# Mutations in a minibinder against a Niabella PepSY-like protein

Target sequence: MKHAFYQQWRVFGRRAIERVSCILFCWMVSGAHAAAQATGIPGDIAELFYIQYPYATDLKCLVKEGRTTIDFLMKNEKYEAVYKKSEWKYTIMDFSFDRLPEKIKAGFRRSRLGTAVVADVDVVYVPSGYETYRFQLQDTLSAKKYHYFSESGKLLHTPASQN

Starting binder sequence: DALRKFIREMARFFGSPDGKEFLRLYRKSRKGTATPSERKRLEKLYKEFKELIEEFRKAYDKEDDQ

Co-folded model of the target and the binder:
């Protein structure tokens, strides 16, 4: 495994130091990968997860129907990372209505949902790098469980929830 | 919130072409199937990722001071 690839002792100087740093990073992630295997996280997902969230604690993993979710803590905030087919899809952070920026609160009040009672709010991080705000309404007869607002406070059309 | 901004930047990196290439090449490197040019490309992308990690570490440490 990886003799010619990991033979960092053969290369000295700045290039050797840079290559050593990359190899040390690989070793660090390999240790996390082994620990994740012990907790039941699929190996390719564990690799990605620990690269994304190196300070995560209190992991809880659920694998169901090709979907892997990892609940975790970071700086006292609750998160859930979602993966499908070893690909990161999004991460949510548990949030609340009161914590929302006023622009988002105002956007909600102006929307067709503005008279509804909000049961829960999460922040959603997607690969495009923007945030959305996921609302769950209390006691709704709607077919939709979640409603999404953009960073500008606009209610987003349903296609984001068709995952 | 500096930590949330960092999380957004991390999300953008792993959703970007460079982040996807980084992950692809990292996995090839782990399997021992990366070519010499692929290893060189990985090292370049690792530098970009290392900068993000340092920003994350700083944001993480700053939140501890609160």
């Amino acid at each position: 495994m990886k003799h010619a690839f990991y033979q960092q002792w053969r290369v000295f100087g700045r290039r050797a130091i840079e290559r050593v740093s990359c190899i040390l990073f690989c070793w660090m992630v390999s240790g996390a990968h082994a620990a994740a295997q012990a907790t039941g996280i699929p190996g390719d997902i564990a690799e990605l997860f620990y690269i994304q969230y190196p300070y995560a604690t209190d992991l809880k993993c659920l694998v169901k129907e090709g979907r892997t979710t990892i609940d975790f803590l970071m700086k006292n905030e609750k998160y859930e990372a979602v993966y499908k087919k070893s690909e990161w899809k999004y991460t949510i952070m548990d949030f609340s209505f009161d914590r929302l920026p006023e622009k988002i609160k105002a956007g909600f009040r102006r929307s067709r949902l503005g008279t509804a009672v909000v049961a829960d709010v999460d922040v959603v991080y997607v690969p495009s790098g923007y945030e959305t705000y996921r609302f769950q309404l209390q006691d709704t007869l709607s077919a939709k469980k979640y409603h999404y607002f953009s960073e500008s406070g606009k209610l987003l059309h349903t296609p984001a929830s068709q995952n | 919130d500096a930590l949330r901004k960092f999380i957004r930047e991390m999300a953008r990196f792993f959703g970007s072409p460079d982040g996807k290439e980084f992950l692809r090449l990292y996995r090839k490197s782990r399997k021992g199937t990366a070519t010499p040019s692929e290893r060189k490309r990985l090292e370049k992308l690792y530098k970009e990722f290392k900068e993000l990690i340092e920003e994350f570490r700083k944001a993480y440490d700053k939140e501890d001071d609160q």

The target was a beta-lactamase-inhibitor-like, PepSY-like protein from Niabella, and the binder had 66 residues and three helices. Binder helix 1 lay against target strand residues including Y79, W88, Y125 and E131. Helices 2 and 3 met a helical region around target F25, E47 and I51, and helix 3 continued past target Y55 and K75.

All structures and outcomes here are computational predictions, and none was tested experimentally. Each design was made from, and compared with, the best one so far, called the template. All mutations were in the binder.

## R8W

R8, in helix 1, lay against target Y125 and formed a salt bridge with target E131. Predicted affinity went down with tryptophan. W8 kept the Y125 contact and hydrogen-bonded to the target G129 backbone, but the salt bridge disappeared, as did the hydrogen bond from binder R4 to target Y125. This acidic edge of the site probably suited a cation better.

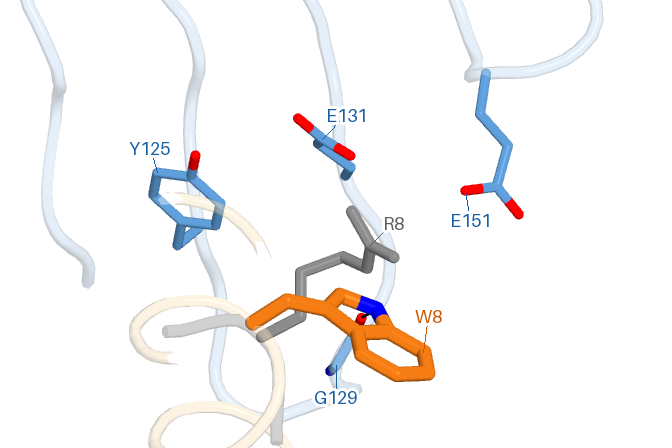
R8W beside target Y125, G129, E131 and E151, with the old side chain gray, the new one orange and target residues blue. Throughout, dashed lines are the polar contacts of just the one model drawn; the discussion ignores those that don't recur across predictions.

## E43R

E43, in helix 3, had no lasting contact with the target. The modelled interface was about as good as the template's. R43 also found no partner, which probably explained why reversing the charge mattered little.

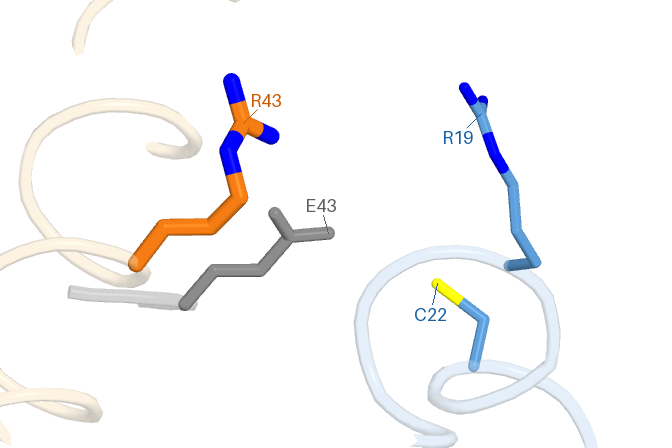
E43R with target R19 and C22.

## F22K

F22, in helix 2, rested on target F25. Lysine appeared unfavorable to predicted binding. K22 made no steady target contact, and gains elsewhere, including a salt bridge from binder K20 to target E87, did not compensate. A charged side chain was probably a poor substitute for a ring beside this hydrophobic patch.

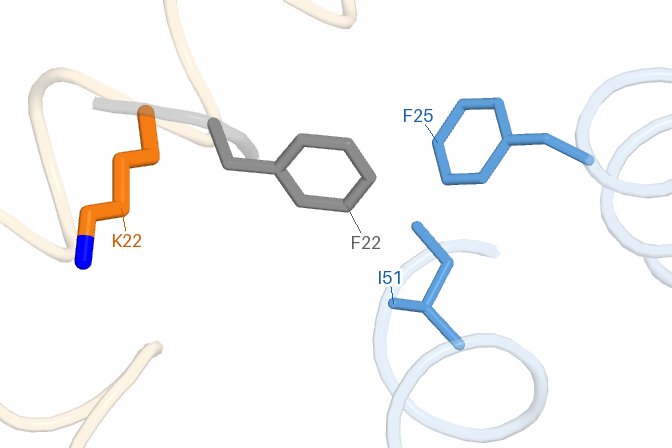
F22K with target F25 and I51.

## Y46K + Y60E

In helix 3, Y46 touched target F25, while Y60 touched target Y55 and K75 and hydrogen-bonded to K75 through its backbone. Predicted affinity stayed about the same. K46 lost contact with the target, and E60 formed a salt bridge with target K75. The new ion pair may have offset the lost aromatic packing.

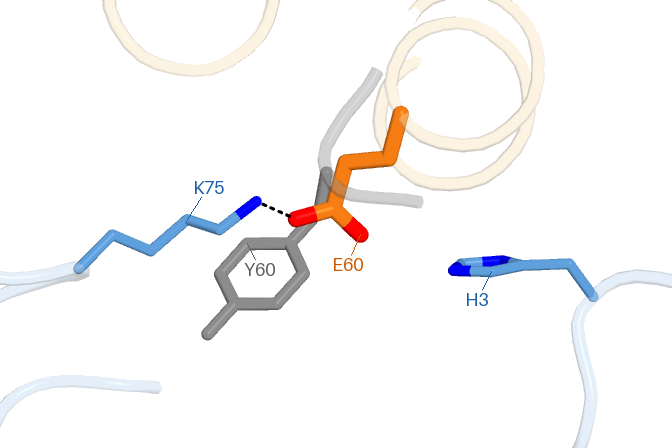
Y60E near target H3 and K75, with the old binder laid onto the new pose.

## E43D + R57M

In helix 3, E43 had no steady partner and R57 only grazed target Y55. The computed interface was roughly equal to the template's. D43 brushed target C22, and M57 settled against target R14, I17 and Y55. The contacts did not explain why this extra packing brought no gain.

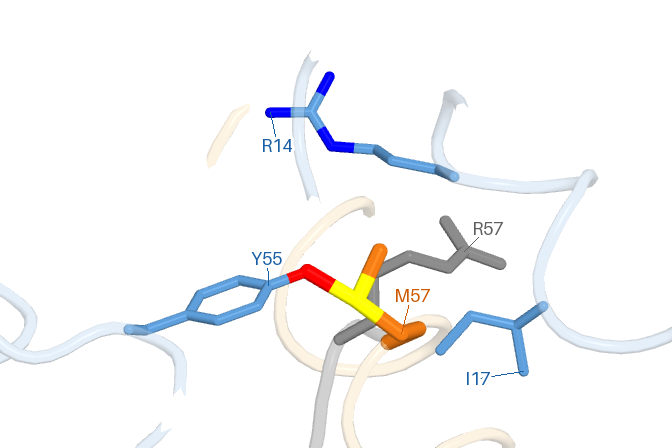
R57M with target R14, I17 and Y55.

## L3V + A11N

In helix 1, L3 touched target K75 and A11 sat against target W88. The pair seemed detrimental to predicted binding. Both contacts survived, and N11 added a hydrogen bond to target Y53. Burying a polar amide among aromatic rings may have been costly, although valine, which favors helices less than leucine, could also have contributed.

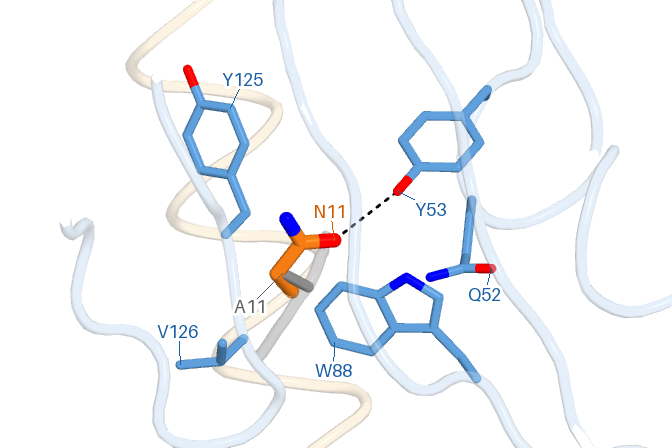
A11N with target Q52, Y53, W88, Y125 and V126.

## L23V

L23, in helix 2, packed against target L48. Predicted affinity went up with valine, and this design became the template. V23 still met target L48, while binder R27 gained a hydrogen bond to the target S86 backbone and binder Y26 lost contact with target C26. The shorter side chain may have let helix 2 seat more favorably.

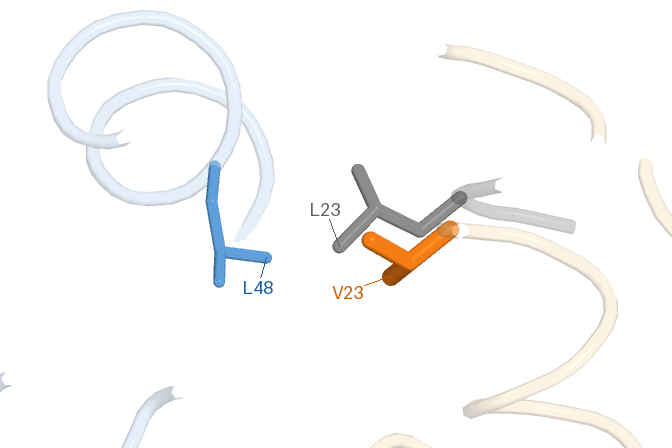
L23V with target L48.

## G15D + F22E

G15, in helix 1, lay just within reach of target P127, and F22 now only skimmed target I51. The predicted interface was far worse than the template's. No reliable binding pose emerged, so new contacts could not be assigned. Crowding at position 15, or a charge replacing the ring at 22 as in F22K, could have been responsible.

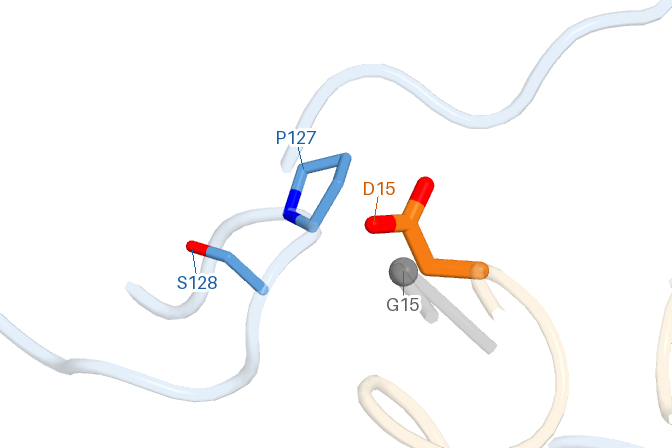
G15D with target P127 and S128.

## A11F + L42M

A11 rested on target W88, while L42, in helix 3, had no persistent target contact in this template. The combination appeared highly unfavorable to predicted binding. The binder could not be placed with confidence. A phenyl ring probably overfilled the space beside target W88, though the two mutations were not separated.

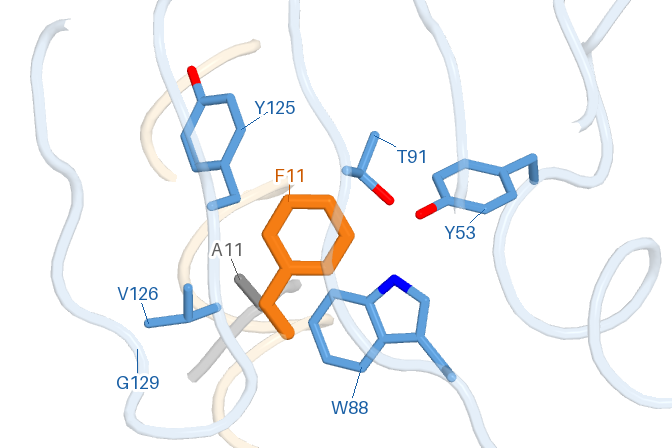
A11F with target Y53, W88, T91, Y125, V126 and G129.

## F49Y + D65P

F49, in helix 3, touched target I51, and D65, in the C-terminal tail, had no steady partner. Predicted affinity rose, and both mutations joined L23V in the template. Y49 packed against target F25 and I51 and hydrogen-bonded to the I51 backbone, while P65 made no lasting contact. A hydroxyl that adds a polar anchor to ring packing offered a plausible explanation, but an effect of the proline was not excluded.

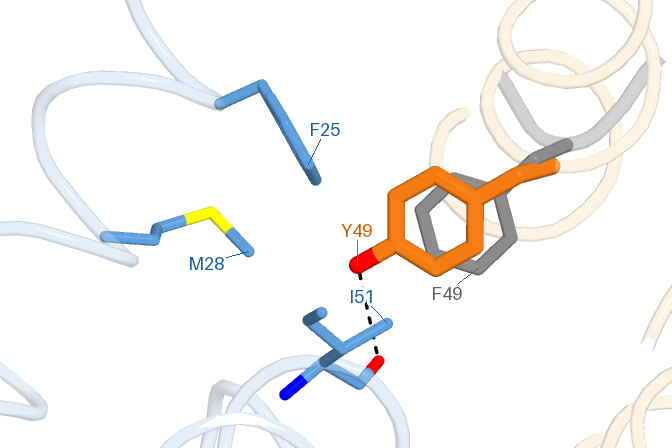
F49Y with target F25, M28 and I51.

## A11I + F14Y

In helix 1, A11 touched target W88, and F14 nestled among target L48, I51, Q52 and W88. The modelled interface was much poorer than the template's. The binder shifted: I11 touched target W88 and Y125, while Y14 hydrogen-bonded to the target I51 backbone but left L48 and W88. Extra bulk at either position may have displaced the helix. As in the earlier pairs, enlarging A11 accompanied a loss.

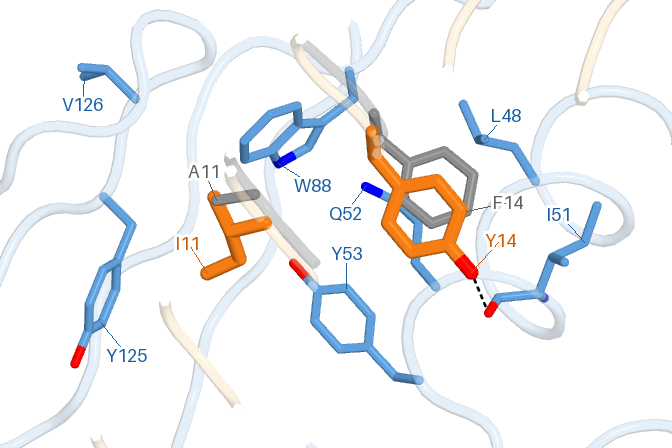
A11I + F14Y with target L48, I51, Q52, Y53, W88, Y125 and V126.

## R4F

R4, in helix 1, lay on target M93 and F95, hydrogen-bonded to target Y125 and Y133, and formed a salt bridge with target E131. Phenylalanine seemed inconsequential for predicted binding. F4 kept only the M93 and F95 contacts. A ring on these hydrophobic residues may have been worth about as much as the polar network, whose formation requires shedding water.

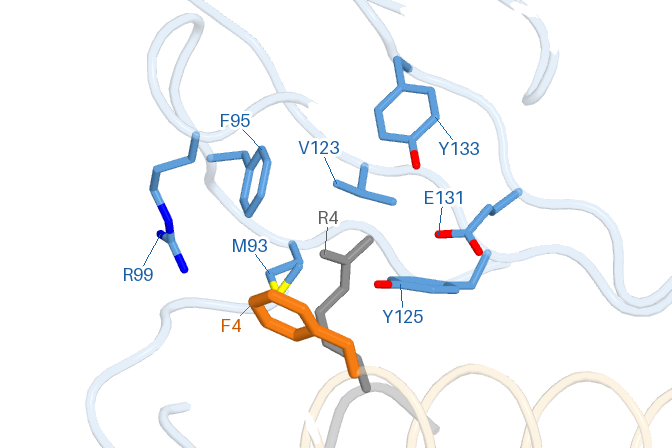
R4F with target M93, F95, R99, V123, Y125, E131 and Y133.

## R8K + K31R

R8 touched target Y125 and G129 and paired with target E131, while K31, in helix 2, had no stable partner. Predicted affinity increased, and both mutations were carried forward. K8 kept the packing but moved its salt bridge to target E151, and R31 formed salt bridges with target D44 and E47. Better charge pairing at either end of the site could have produced the gain.

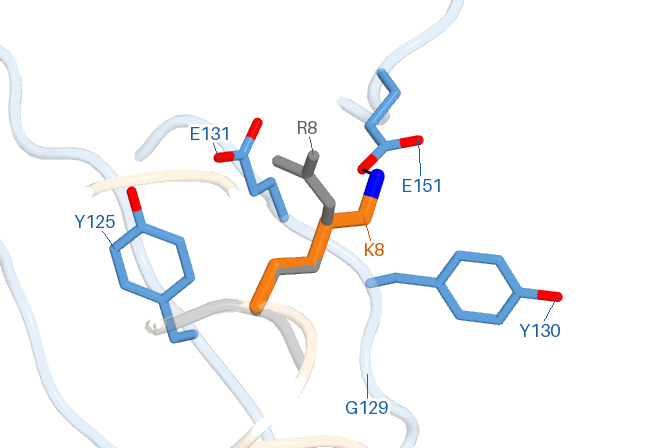
R8K with target Y125, G129, Y130, E131 and E151.

## I7L + R57K

I7, in helix 1, packed against target M74, Y79 and Y125, and R57 now lay on target Y55. The computed interface was comparable to the template's. L7 exchanged target M74 for Y53, and K57 stayed on target Y55. Both mutations preserved side-chain character, which probably explained the tolerance.

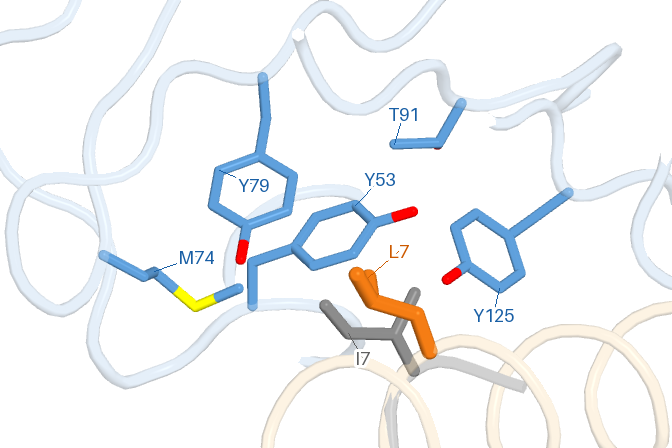
I7L with target Y53, M74, Y79, T91 and Y125.

## R12K + G15R

In helix 1, R12 touched target G129, and G15 made only glancing contact with target W88 and P127. The pair appeared strongly unfavorable to predicted binding. K12 lost its contact, and R15 hydrogen-bonded to the target S128 backbone, while binder F14 came away from target L48 and W88. A side chain at position 15 may have pushed the helix outward, consistent with G15D + F22E, although neither design isolated it.

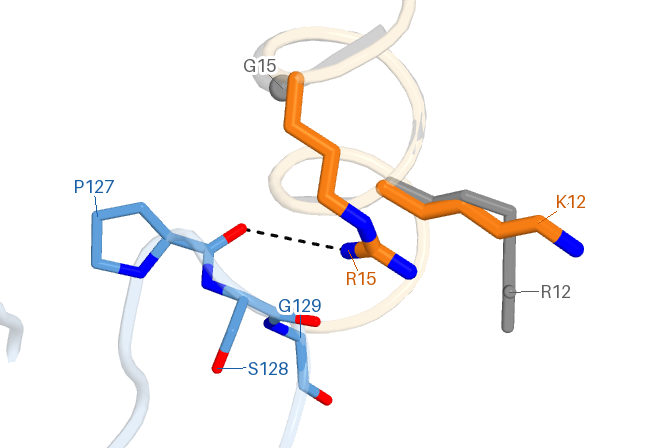
R12K + G15R near target P127, S128 and G129, with the old binder laid onto the new pose.

## Y26Q

Y26, in helix 2, touched target F25, C26, E47 and I51. Predicted affinity was essentially unchanged with glutamine. Q26 lay against target V29 and I51, while binder R30 gained contacts with target S30 and H33 and a salt bridge with target D44. This rearrangement may have made up for the missing ring.

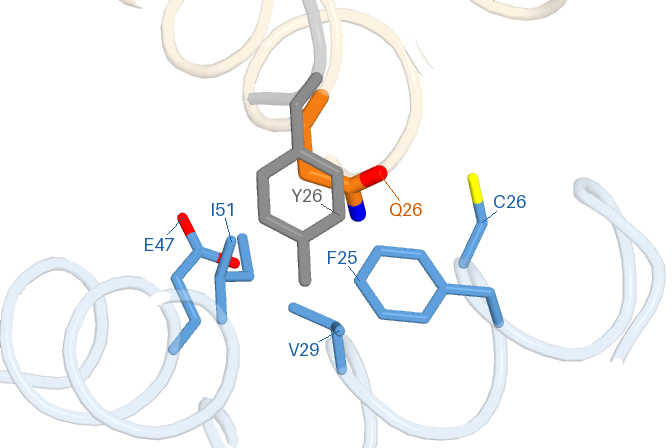
Y26Q with target F25, C26, V29, E47 and I51.

## R27I

R27, in helix 2, hydrogen-bonded to the backbones of target D44 and S86 and formed a salt bridge with target E47. The modelled interface with isoleucine was worse than the template's. I27 merely touched target E47, the pose shifted, and binder Y26 lost target F25 and E47. A short nonpolar side chain could not supply the polar bonds that probably held helix 2 in place.

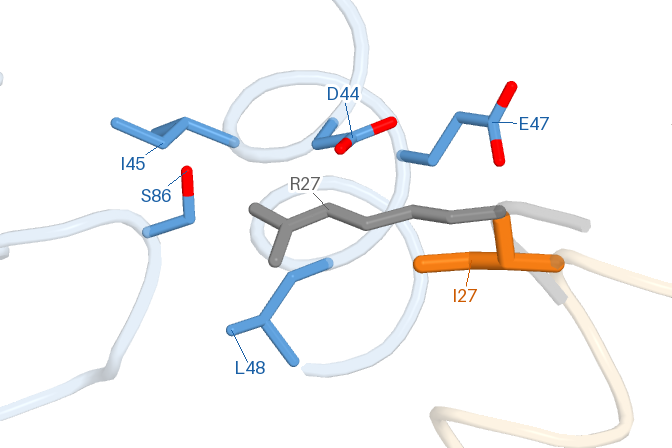
R27I with target D44, I45, E47, L48 and S86.

## Overall best design

The best design carried R8K + L23V + K31R + F49Y + D65P. It had a confidently modelled interface and was predicted to bind far better than the starting binder.

Final sequence: DALRKFIKEMARFFGSPDGKEFVRLYRKSRRGTATPSERKRLEKLYKEYKELIEEFRKAYDKEDPQ

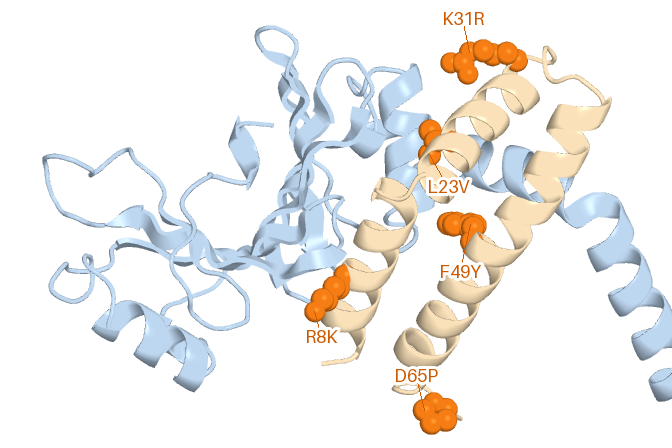
The final complex, with the target pale blue, the binder pale orange and side chains that differ from the start as orange spheres.

## What the target wants from a binder

On binder helix 1, the predictions favored alanine at 11, glycine at 15 and phenylalanine at 14, against target L48 and W88. Every design that enlarged 11 or 15 fared worse, usually far worse, though always alongside a second mutation. An aliphatic residue at 7 suited target Y79 and Y125. Position 8 favored a cation over tryptophan near target E131 and E151, whereas 4 accepted arginine or phenylalanine.

On helices 2 and 3, the models favored phenylalanine at 22, valine at 23 against target L48, and arginine at 27 facing target D44 and E47, an acidic patch also engaged by binder R30 and R31. Tyrosine at 49, introduced together with P65, combined packing on target F25 and I51 with a backbone hydrogen bond. Positions 26, 43, 46, 57 and 60 tolerated the substitutions tried. The predictions argued against bulk at 11 and 15, charge at 22, and nonpolar replacements for the cations at 8 and 27.